The target was a bacterial regulatory protein.

Target sequence: MSDERTGGLSPLLNVGFYNFVLTDKVVALVRSDSAPIKRLIQQLRREGTRLIDATQGRRTRCVVFLSSGQVVLSALTQETLAKRLLRASAVLETAEEELETLASEEGDGV

Starting minibinder: QDFFDEIYNILSNVKQFDSPEGAKFFLKNLLKNIKKEYKKLKKKSSKKEVKILKKKYKRFKIIIELGLEQVEEEEQ

Folding the sequences together gives this model.
């Protein structure tokens, strides 16, 4: 049984140009190069309430869907964002395994 | 809610910054504040409570440090 839930914090994901979301809020990463996705982006721009533009005017390469219903436009590729998610999760898992080992040997070593 | 819950709530919203300096300042300030709070709570807590607290502190620290690394990657 894992007890790694600590207030619900998941790794941070930089979705481009210093825009951050928690990874557990990400529902989907979708490439932005299809006509349906481009039409969705235009609809979101007309609504004006759900869209977060993280591109700083560069070409959108990935659309990030959040559990809040907000949608983030990123100039980073889907591959780059996925790699960041995987790396953050791996580093956290390794660090938590080390903490579990230290805790069983000695209790508290801060 | 405790201090770490407040940090979680802050981070649960999309965080947007105008510059790498602003993002780094925000994240470094979070690191400073969680360290201060950890030290304060440690003094008030039993050994058993400190073990749980240390695990929470370390998780937040690692996550924020990885966020800083991601900012530095984009400064290129």
């Amino acid at each position: 049984m894992s007890d790694e839930r600590t207030g619900g914090l998941s790794p941070l994901l930089n979705v481009g140009f210093y825009n951050f979301v928690l990874t557990d809020k990400v529902v989907a990463l979708v490439r932005s190069d299809s006509a349906p996705i481009k039409r969705l982006i235009q609809q979101l721009r007309r609504e004006g309430t759900r869209l977060i533009d993280a591109t700083q005017g560069r070409r959108t390469r990935c659309v990030v869907f959040l559990s809040s219903g907000q949608v983030v436009l990123s100039a980073l590729t889907q591959e780059t964002l996925a790699k960041r998610l995987l790396r953050a999760s791996a580093v956290l898992e390794t660090a938590e395994e080390e903490l579990e080992t230290l805790a069983s040997e000695e209790g508290d070593g801060v | 809610q405790d201090f770490f819950d407040e940090i979680y709530n802050i981070l649960s919203n999309v965080k947007q910054f105008d510059s790498p300096e602003g993002a780094k300042f925000f994240l470094k300030n979070l690191l400073k504040n969680i360290k201060k709070e950890y030290k304060k709570l440690k003094k008030k807590s039993s050994k058993k409570e400190v073990k749980i607290l240390k695990k929470k502190y370390k998780r937040f620290k690692i996550i924020i440090e990885l966020g800083l690394e991601q900012v530095e990657e984009e400064e290129q």

Every structure and binding outcome described here was computed rather than measured.

The first candidate carried p.Phe60Lys in the binder's helix 3, where phenylalanine had rested against target Leu9. Per the model, the swap probably lowered affinity. Lysine only grazed target Gly7, and other nonpolar contacts disappeared, suggesting that a charge was a poor replacement for a ring beside leucine.

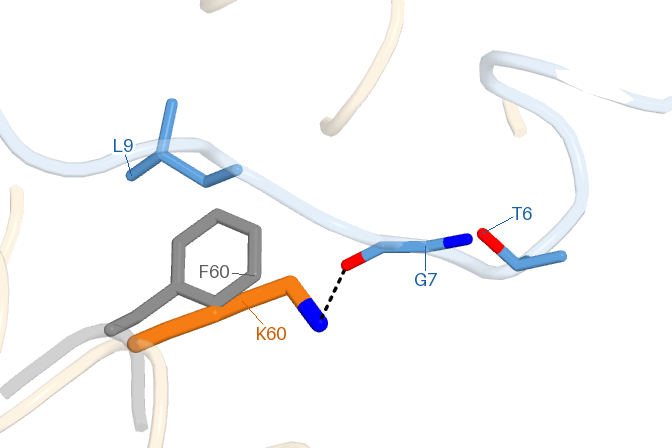
The p.Phe60Lys swap, with the old side chain gray, the new one orange, and target Thr6, Gly7 and Leu9 blue. Each close-up shows one of several predicted models, with close polar atoms joined by dashes; the discussion ignores those that don't recur across predictions.

Next, p.Phe17Arg was paired with p.Lys55Arg. Binder Phe17, in the loop after helix 1, had touched target Tyr18 and Phe20, while Lys55 in helix 3 had formed salt bridges with target Asp3 and Glu100. When both swaps were introduced, the predicted complex was far weaker. The binder could not be placed reliably. Losing the aromatic ring seemed the likelier cause, since position 55 kept its charge, but neither swap was tested alone.

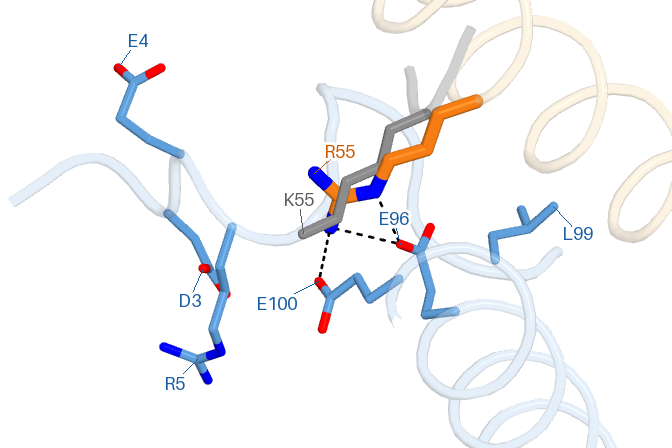
The p.Lys55Arg swap with target Asp3, Glu96 and Glu100.

The swap p.Glu69Gln neutralized a helix 3 residue that had paired with target Arg87. One would have expected this variant to bind about as tightly as the parent sequence. Glutamine found no lasting partner, so the salt bridge probably contributed little, as is common for charges exposed to water.

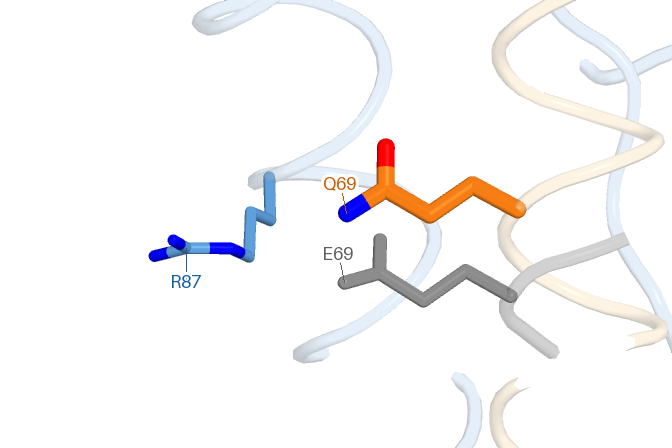
The p.Glu69Gln swap with target Arg87.

Another candidate combined p.Lys15Leu and p.Pro20Ala. Binder Lys15, in the loop, had shared a backbone hydrogen bond with target Phe20, and Pro20 in helix 2 had touched target Tyr18. With these swaps, predicted affinity rose, and both entered the parent sequence. Leucine kept the hydrogen bond and added side-chain packing against target Phe20, while alanine still met target Tyr18. Covering the aromatic ring plausibly helped, although the two contributions were not separated.

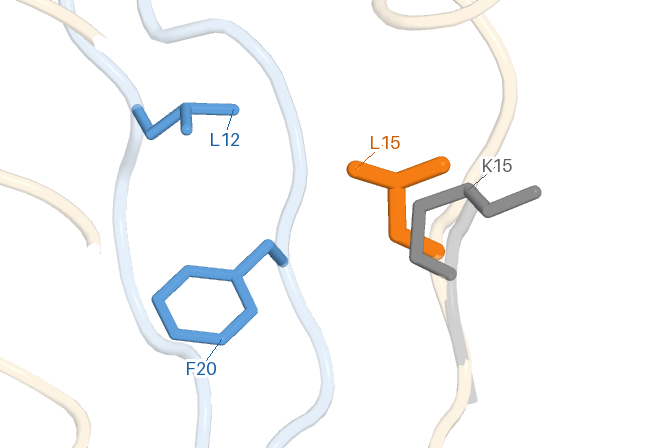
The p.Lys15Leu swap with target Leu12 and Phe20.

The swaps p.Ala20Asp and p.Lys55Asn replaced the alanine against target Tyr18 and the lysine paired with target Glu100. In this variant, the binder's modelled hold was weaker. Aspartate still met the tyrosine, but asparagine only brushed target Ala103. Either a negative charge beside the ring or the missing salt bridge could have been responsible.

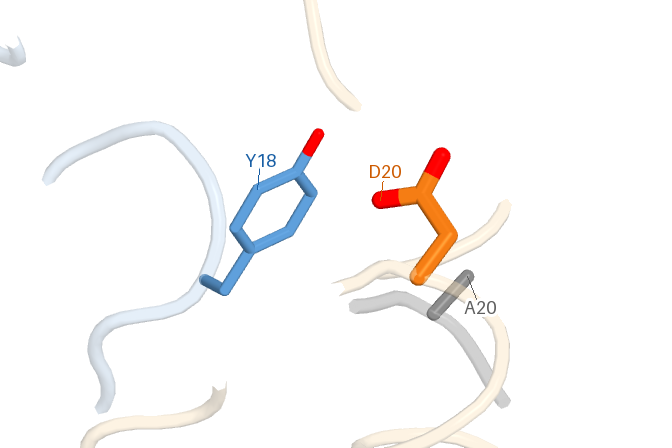
The p.Ala20Asp swap with target Tyr18.

In helix 3, p.Ile63Val shortened a side chain nestled among target Leu9, Ser10, Pro11 and Leu92. The variant was predicted to engage the target more strongly than the parent sequence did, and the swap was kept. Valine retained those partners, and binder Arg59 gained packing against target Leu9. The smaller nonpolar residue may have let the helix settle more comfortably.

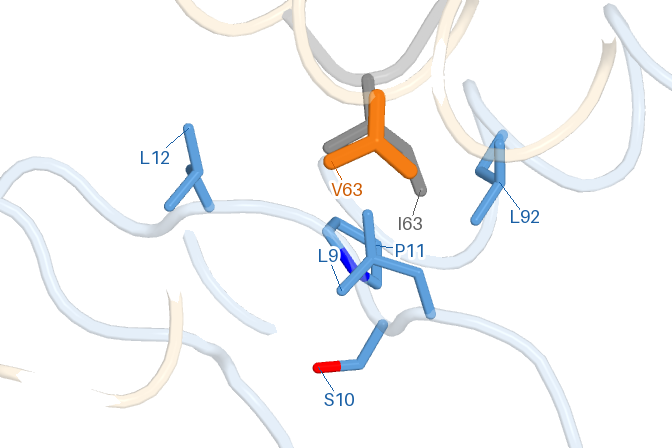
The p.Ile63Val swap with target Leu9, Ser10, Pro11 and Leu92.

In the loop, p.Leu15Glu replaced the leucine lying against target Phe20. Per the model, this probably lowered affinity sharply. The backbone hydrogen bond survived, but the side-chain packing did not, suggesting that the ring needed nonpolar cover that a carboxylate could not supply.

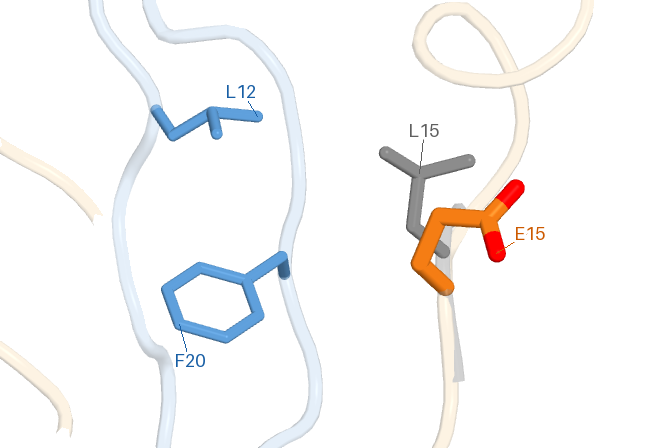
The p.Leu15Glu swap with target Leu12 and Phe20.

The swap p.Gly67Ala added a methyl group in helix 3, where glycine had scarcely reached target Leu12 and Phe20. When it was introduced, the computed complex was about as tight as before. Alanine contacted both residues, so there was apparently room for it, but with no clear benefit it was not kept.

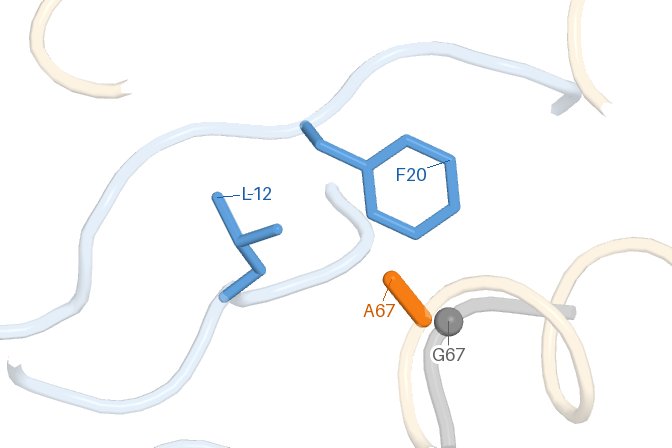
The p.Gly67Ala swap with target Leu12 and Phe20.

Next came p.Leu11Phe with p.Val14Pro. Binder Leu11 in helix 1 had touched target Leu9 and Leu22, and Val14 in the loop had touched target Val21 and Ile52. One would have expected this variant to bind more weakly than the parent sequence. Phenylalanine additionally reached target Leu12, and proline target Leu66, but binder Leu15 lost its packing against target Phe20. Extra bulk or a stiffer backbone may have disturbed the loop.

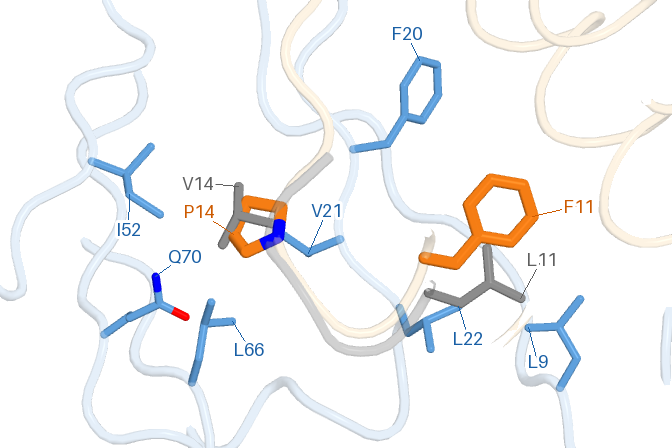
The p.Leu11Phe and p.Val14Pro swaps with target Leu9, Val21, Leu22, Ile52 and Leu66.

The pair p.Phe17Asp and p.Lys42Phe changed the loop residue against target Tyr18 and Phe20 and a helix 2 residue with no stable target partner. With these swaps, predicted affinity fell steeply. No dependable binding arrangement emerged. Both candidates that put a charge at position 17 had now fared this way, pointing to the ring's importance without isolating it.

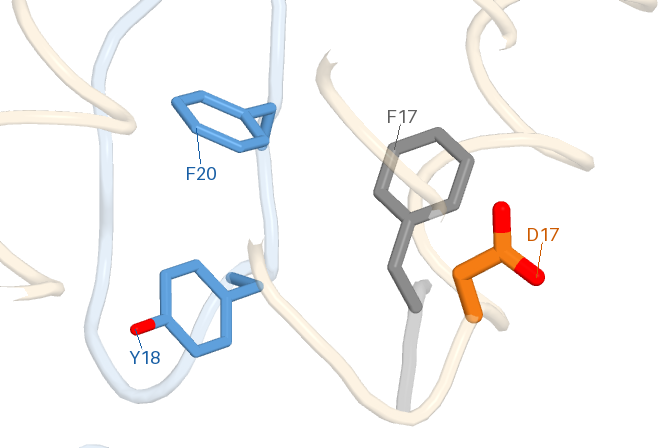
The p.Phe17Asp swap, laid onto the parent sequence's pose, with target Tyr18 and Phe20.

In helix 3, p.Lys58Leu replaced a lysine that had no persistent contact in the parent sequence. In this variant, the binder's predicted hold was essentially unchanged, and lysine stayed. Leucine reached target Leu99 and Leu102, but binder Ile62 and Val63 lost touch with target Leu92, so the changes perhaps cancelled.

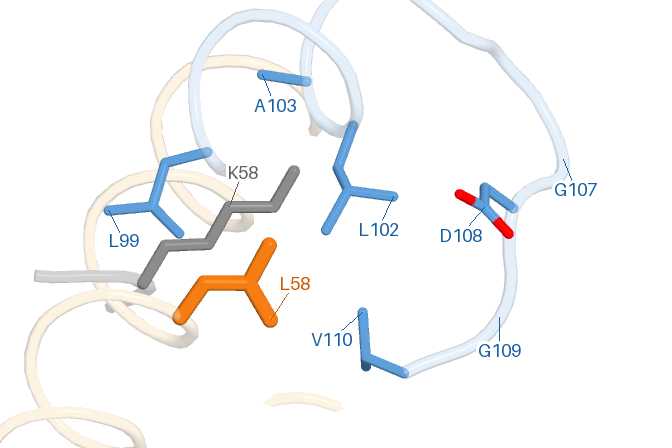
The p.Lys58Leu swap with target Leu99, Leu102 and Ala103.

The following candidate joined p.Leu27Phe and p.Glu73Ile. Binder Leu27 in helix 2 had only grazed target Leu12, and Glu73 in helix 3 had lacked a regular target partner. In the model, this variant engaged the target more strongly than the parent sequence did, and both swaps were carried forward. Phenylalanine lay against target Leu12 and Phe20, and binder Val14 gained target Val72, whereas isoleucine made no lasting contact. The larger ring probably filled a nonpolar gap, though an indirect effect of position 73 remained possible.

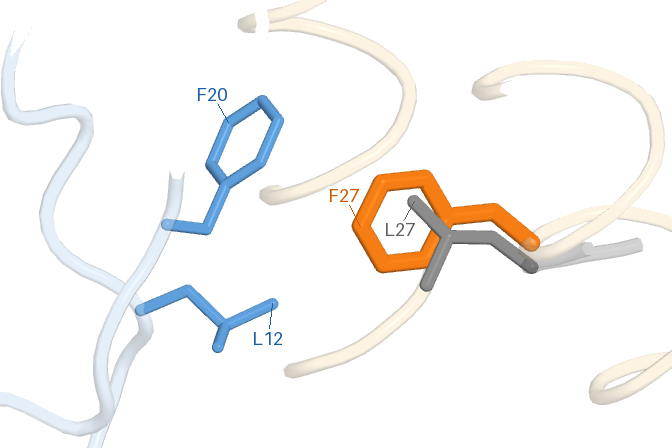
The p.Leu27Phe swap with target Leu12 and Phe20.

The swaps p.Leu15Ile and p.Glu75Arg altered the loop leucine on target Phe20 and a helix 3 glutamate that skimmed target Tyr18. Per the model, they probably lowered affinity. Arginine remained peripheral, while isoleucine kept the backbone bond but lost the packing. Shape therefore seemed to matter along with hydrophobicity, since isoleucine branches closer to the backbone, although the charge reversal could also have contributed.

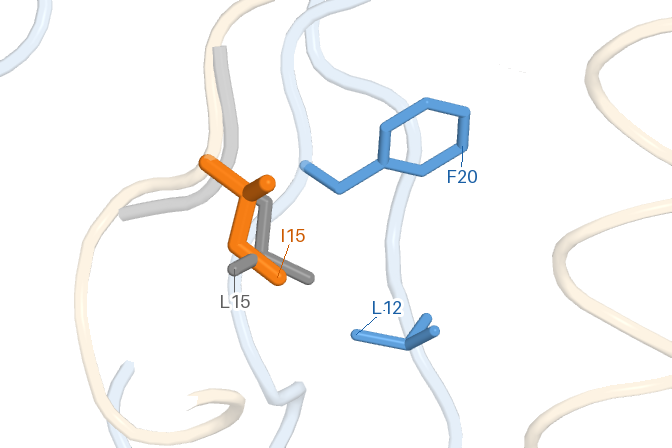
The p.Leu15Ile swap with target Leu12 and Phe20.

Then p.Ala23Ile accompanied p.Val63Thr. Binder Ala23 in helix 2 had brushed target Tyr18, and Val63 had sat among target Leu9, Ser10, Pro11 and Leu92. When both were introduced, the predicted complex was weaker. Isoleucine reached target Tyr18 and Phe20, but binder Phe17 lost its packing on that tyrosine. Threonine touched only target Leu9 and Leu12. Crowding near the loop and a hydroxyl in a largely nonpolar site were both plausible causes.

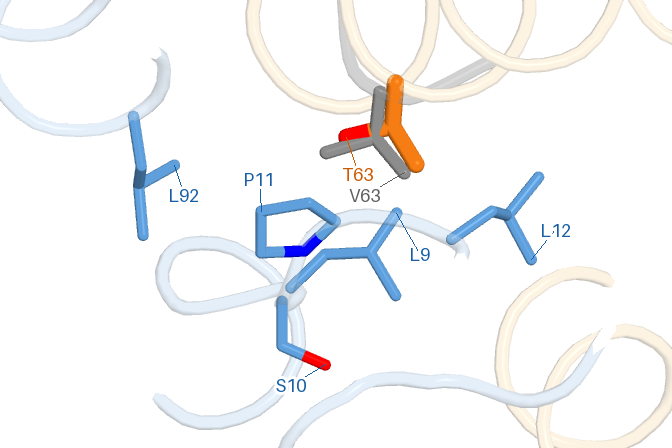
The p.Val63Thr swap with target Leu9, Pro11, Leu12 and Leu92.

Another candidate carried p.Tyr8Asp and p.Gly67Ser. Binder Tyr8 in helix 1 had touched target Leu9 and hydrogen-bonded to target Lys25, while Gly67 had lightly met target Leu12 and Phe20. One would have expected binding about as tight as that of the parent sequence, and neither swap was kept. Aspartate retained the leucine contact without the hydrogen bond, and serine remained marginal, suggesting that the bond was dispensable.

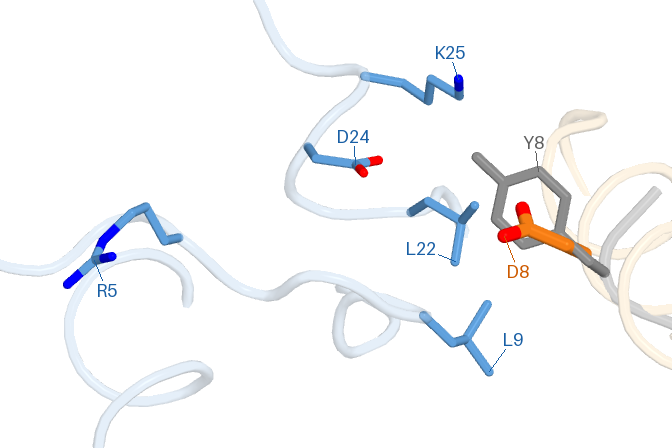
The p.Tyr8Asp swap with target Leu9, Leu22 and Lys25.

The pair p.Phe27Leu and p.Val63Met replaced the ring against target Leu12 and Phe20 and the valine between target Leu9 to Pro11 and Leu92. With these swaps, computed affinity fell greatly. Leucine hardly reached target Leu12, methionine kept only target Leu9 and Pro11, and the binder's loop lost packing. The likely explanation was too little bulk at one site, too much length at the other, or both.

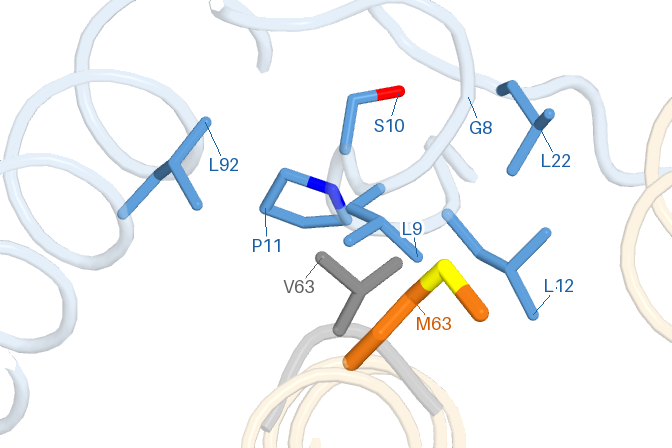
The p.Val63Met swap with target Leu9, Ser10, Pro11 and Leu92.

The swaps p.Phe27Tyr and p.Val71Trp changed that same ring and a helix 3 valine lying against target Tyr18 and Phe20. In this variant, the binder's modelled hold was far weaker. The binder shifted: tyrosine kept only target Phe20, and the tryptophan backbone hydrogen-bonded to target Arg84. Binder Leu15 lost both its backbone bond and its packing with target Phe20. Bulky tryptophan may have forced the move, though the added hydroxyl could have shared the blame.

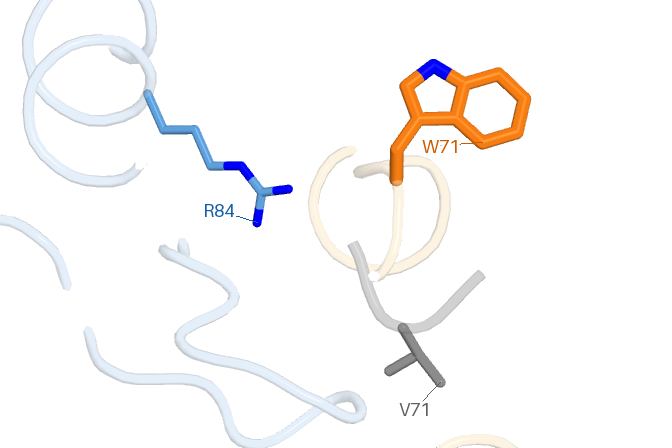
The p.Val71Trp swap with target Arg84, the old binder laid onto the new pose.

The pair p.Leu11Phe and p.Phe27Ile replaced the leucine against target Leu9 and Leu22 and the ring against target Leu12 and Phe20. This variant was predicted to engage the target much less strongly than the parent sequence did. Binder Phe11 again reached target Leu12, but Ile27 had no stable contact, and Leu15 lost its packing against target Phe20. A ring at position 11 apparently could not stand in for one at 27.

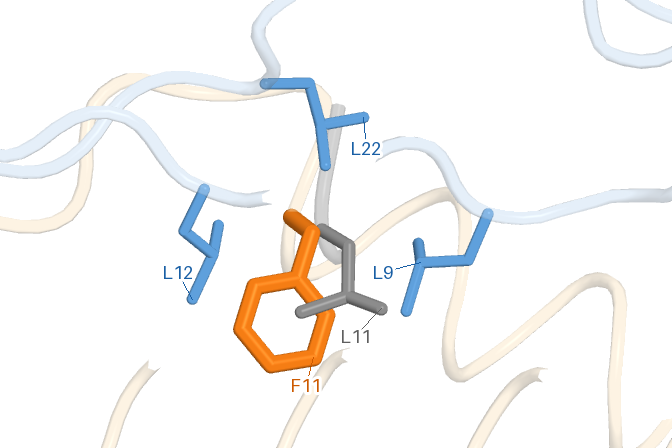
The p.Leu11Phe swap with target Leu9, Leu12 and Leu22.

The best design overall carried p.Lys15Leu, p.Pro20Ala, p.Leu27Phe, p.Ile63Val and p.Glu73Ile. It was predicted to bind far better than the starting minibinder, with a confidently modelled interface.

Final sequence: QDFFDEIYNILSNVLQFDSAEGAKFFFKNLLKNIKKEYKKLKKKSSKKEVKILKKKYKRFKIVIELGLEQVEIEEQ

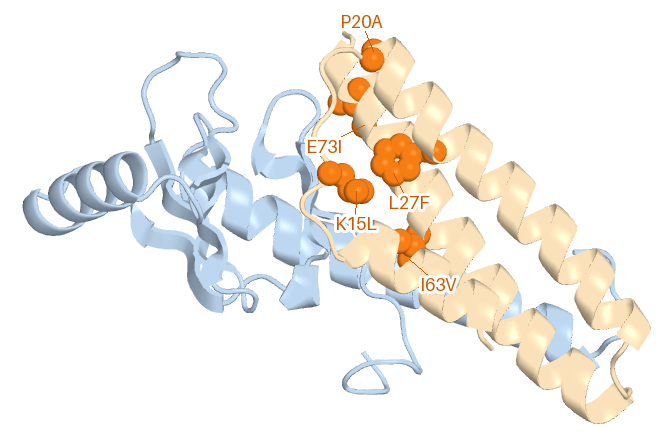
The whole final complex, with the target pale blue, the binder pale orange, and side chains that differ from the start as orange spheres.

The predictions favored closely fitted nonpolar cover for target Leu12, Tyr18 and Phe20. On the binder, that meant leucine at 15, phenylalanine at 17 and 27, and valine at 71, with the backbone at 15 and 17 hydrogen-bonded to the target. Around target Leu9, they favored binder Leu11, Phe60 and a compact valine at 63, while binder Val14 covered target Val21 and Ile52. Single swaps supported the preferences at 15, 60 and 63, and the others rested on paired swaps.

The predictions disfavored the charges tried at binder positions 15, 17 and 60, and candidates with threonine or methionine at 63 or larger rings at 11 or 71. The salt bridge from 69 and the hydrogen bond from 8 appeared optional, and extra packing at 58 or 67 brought no clear gain. Added contacts elsewhere did not rescue any candidate whose loop lost its fit against target Tyr18 or Phe20.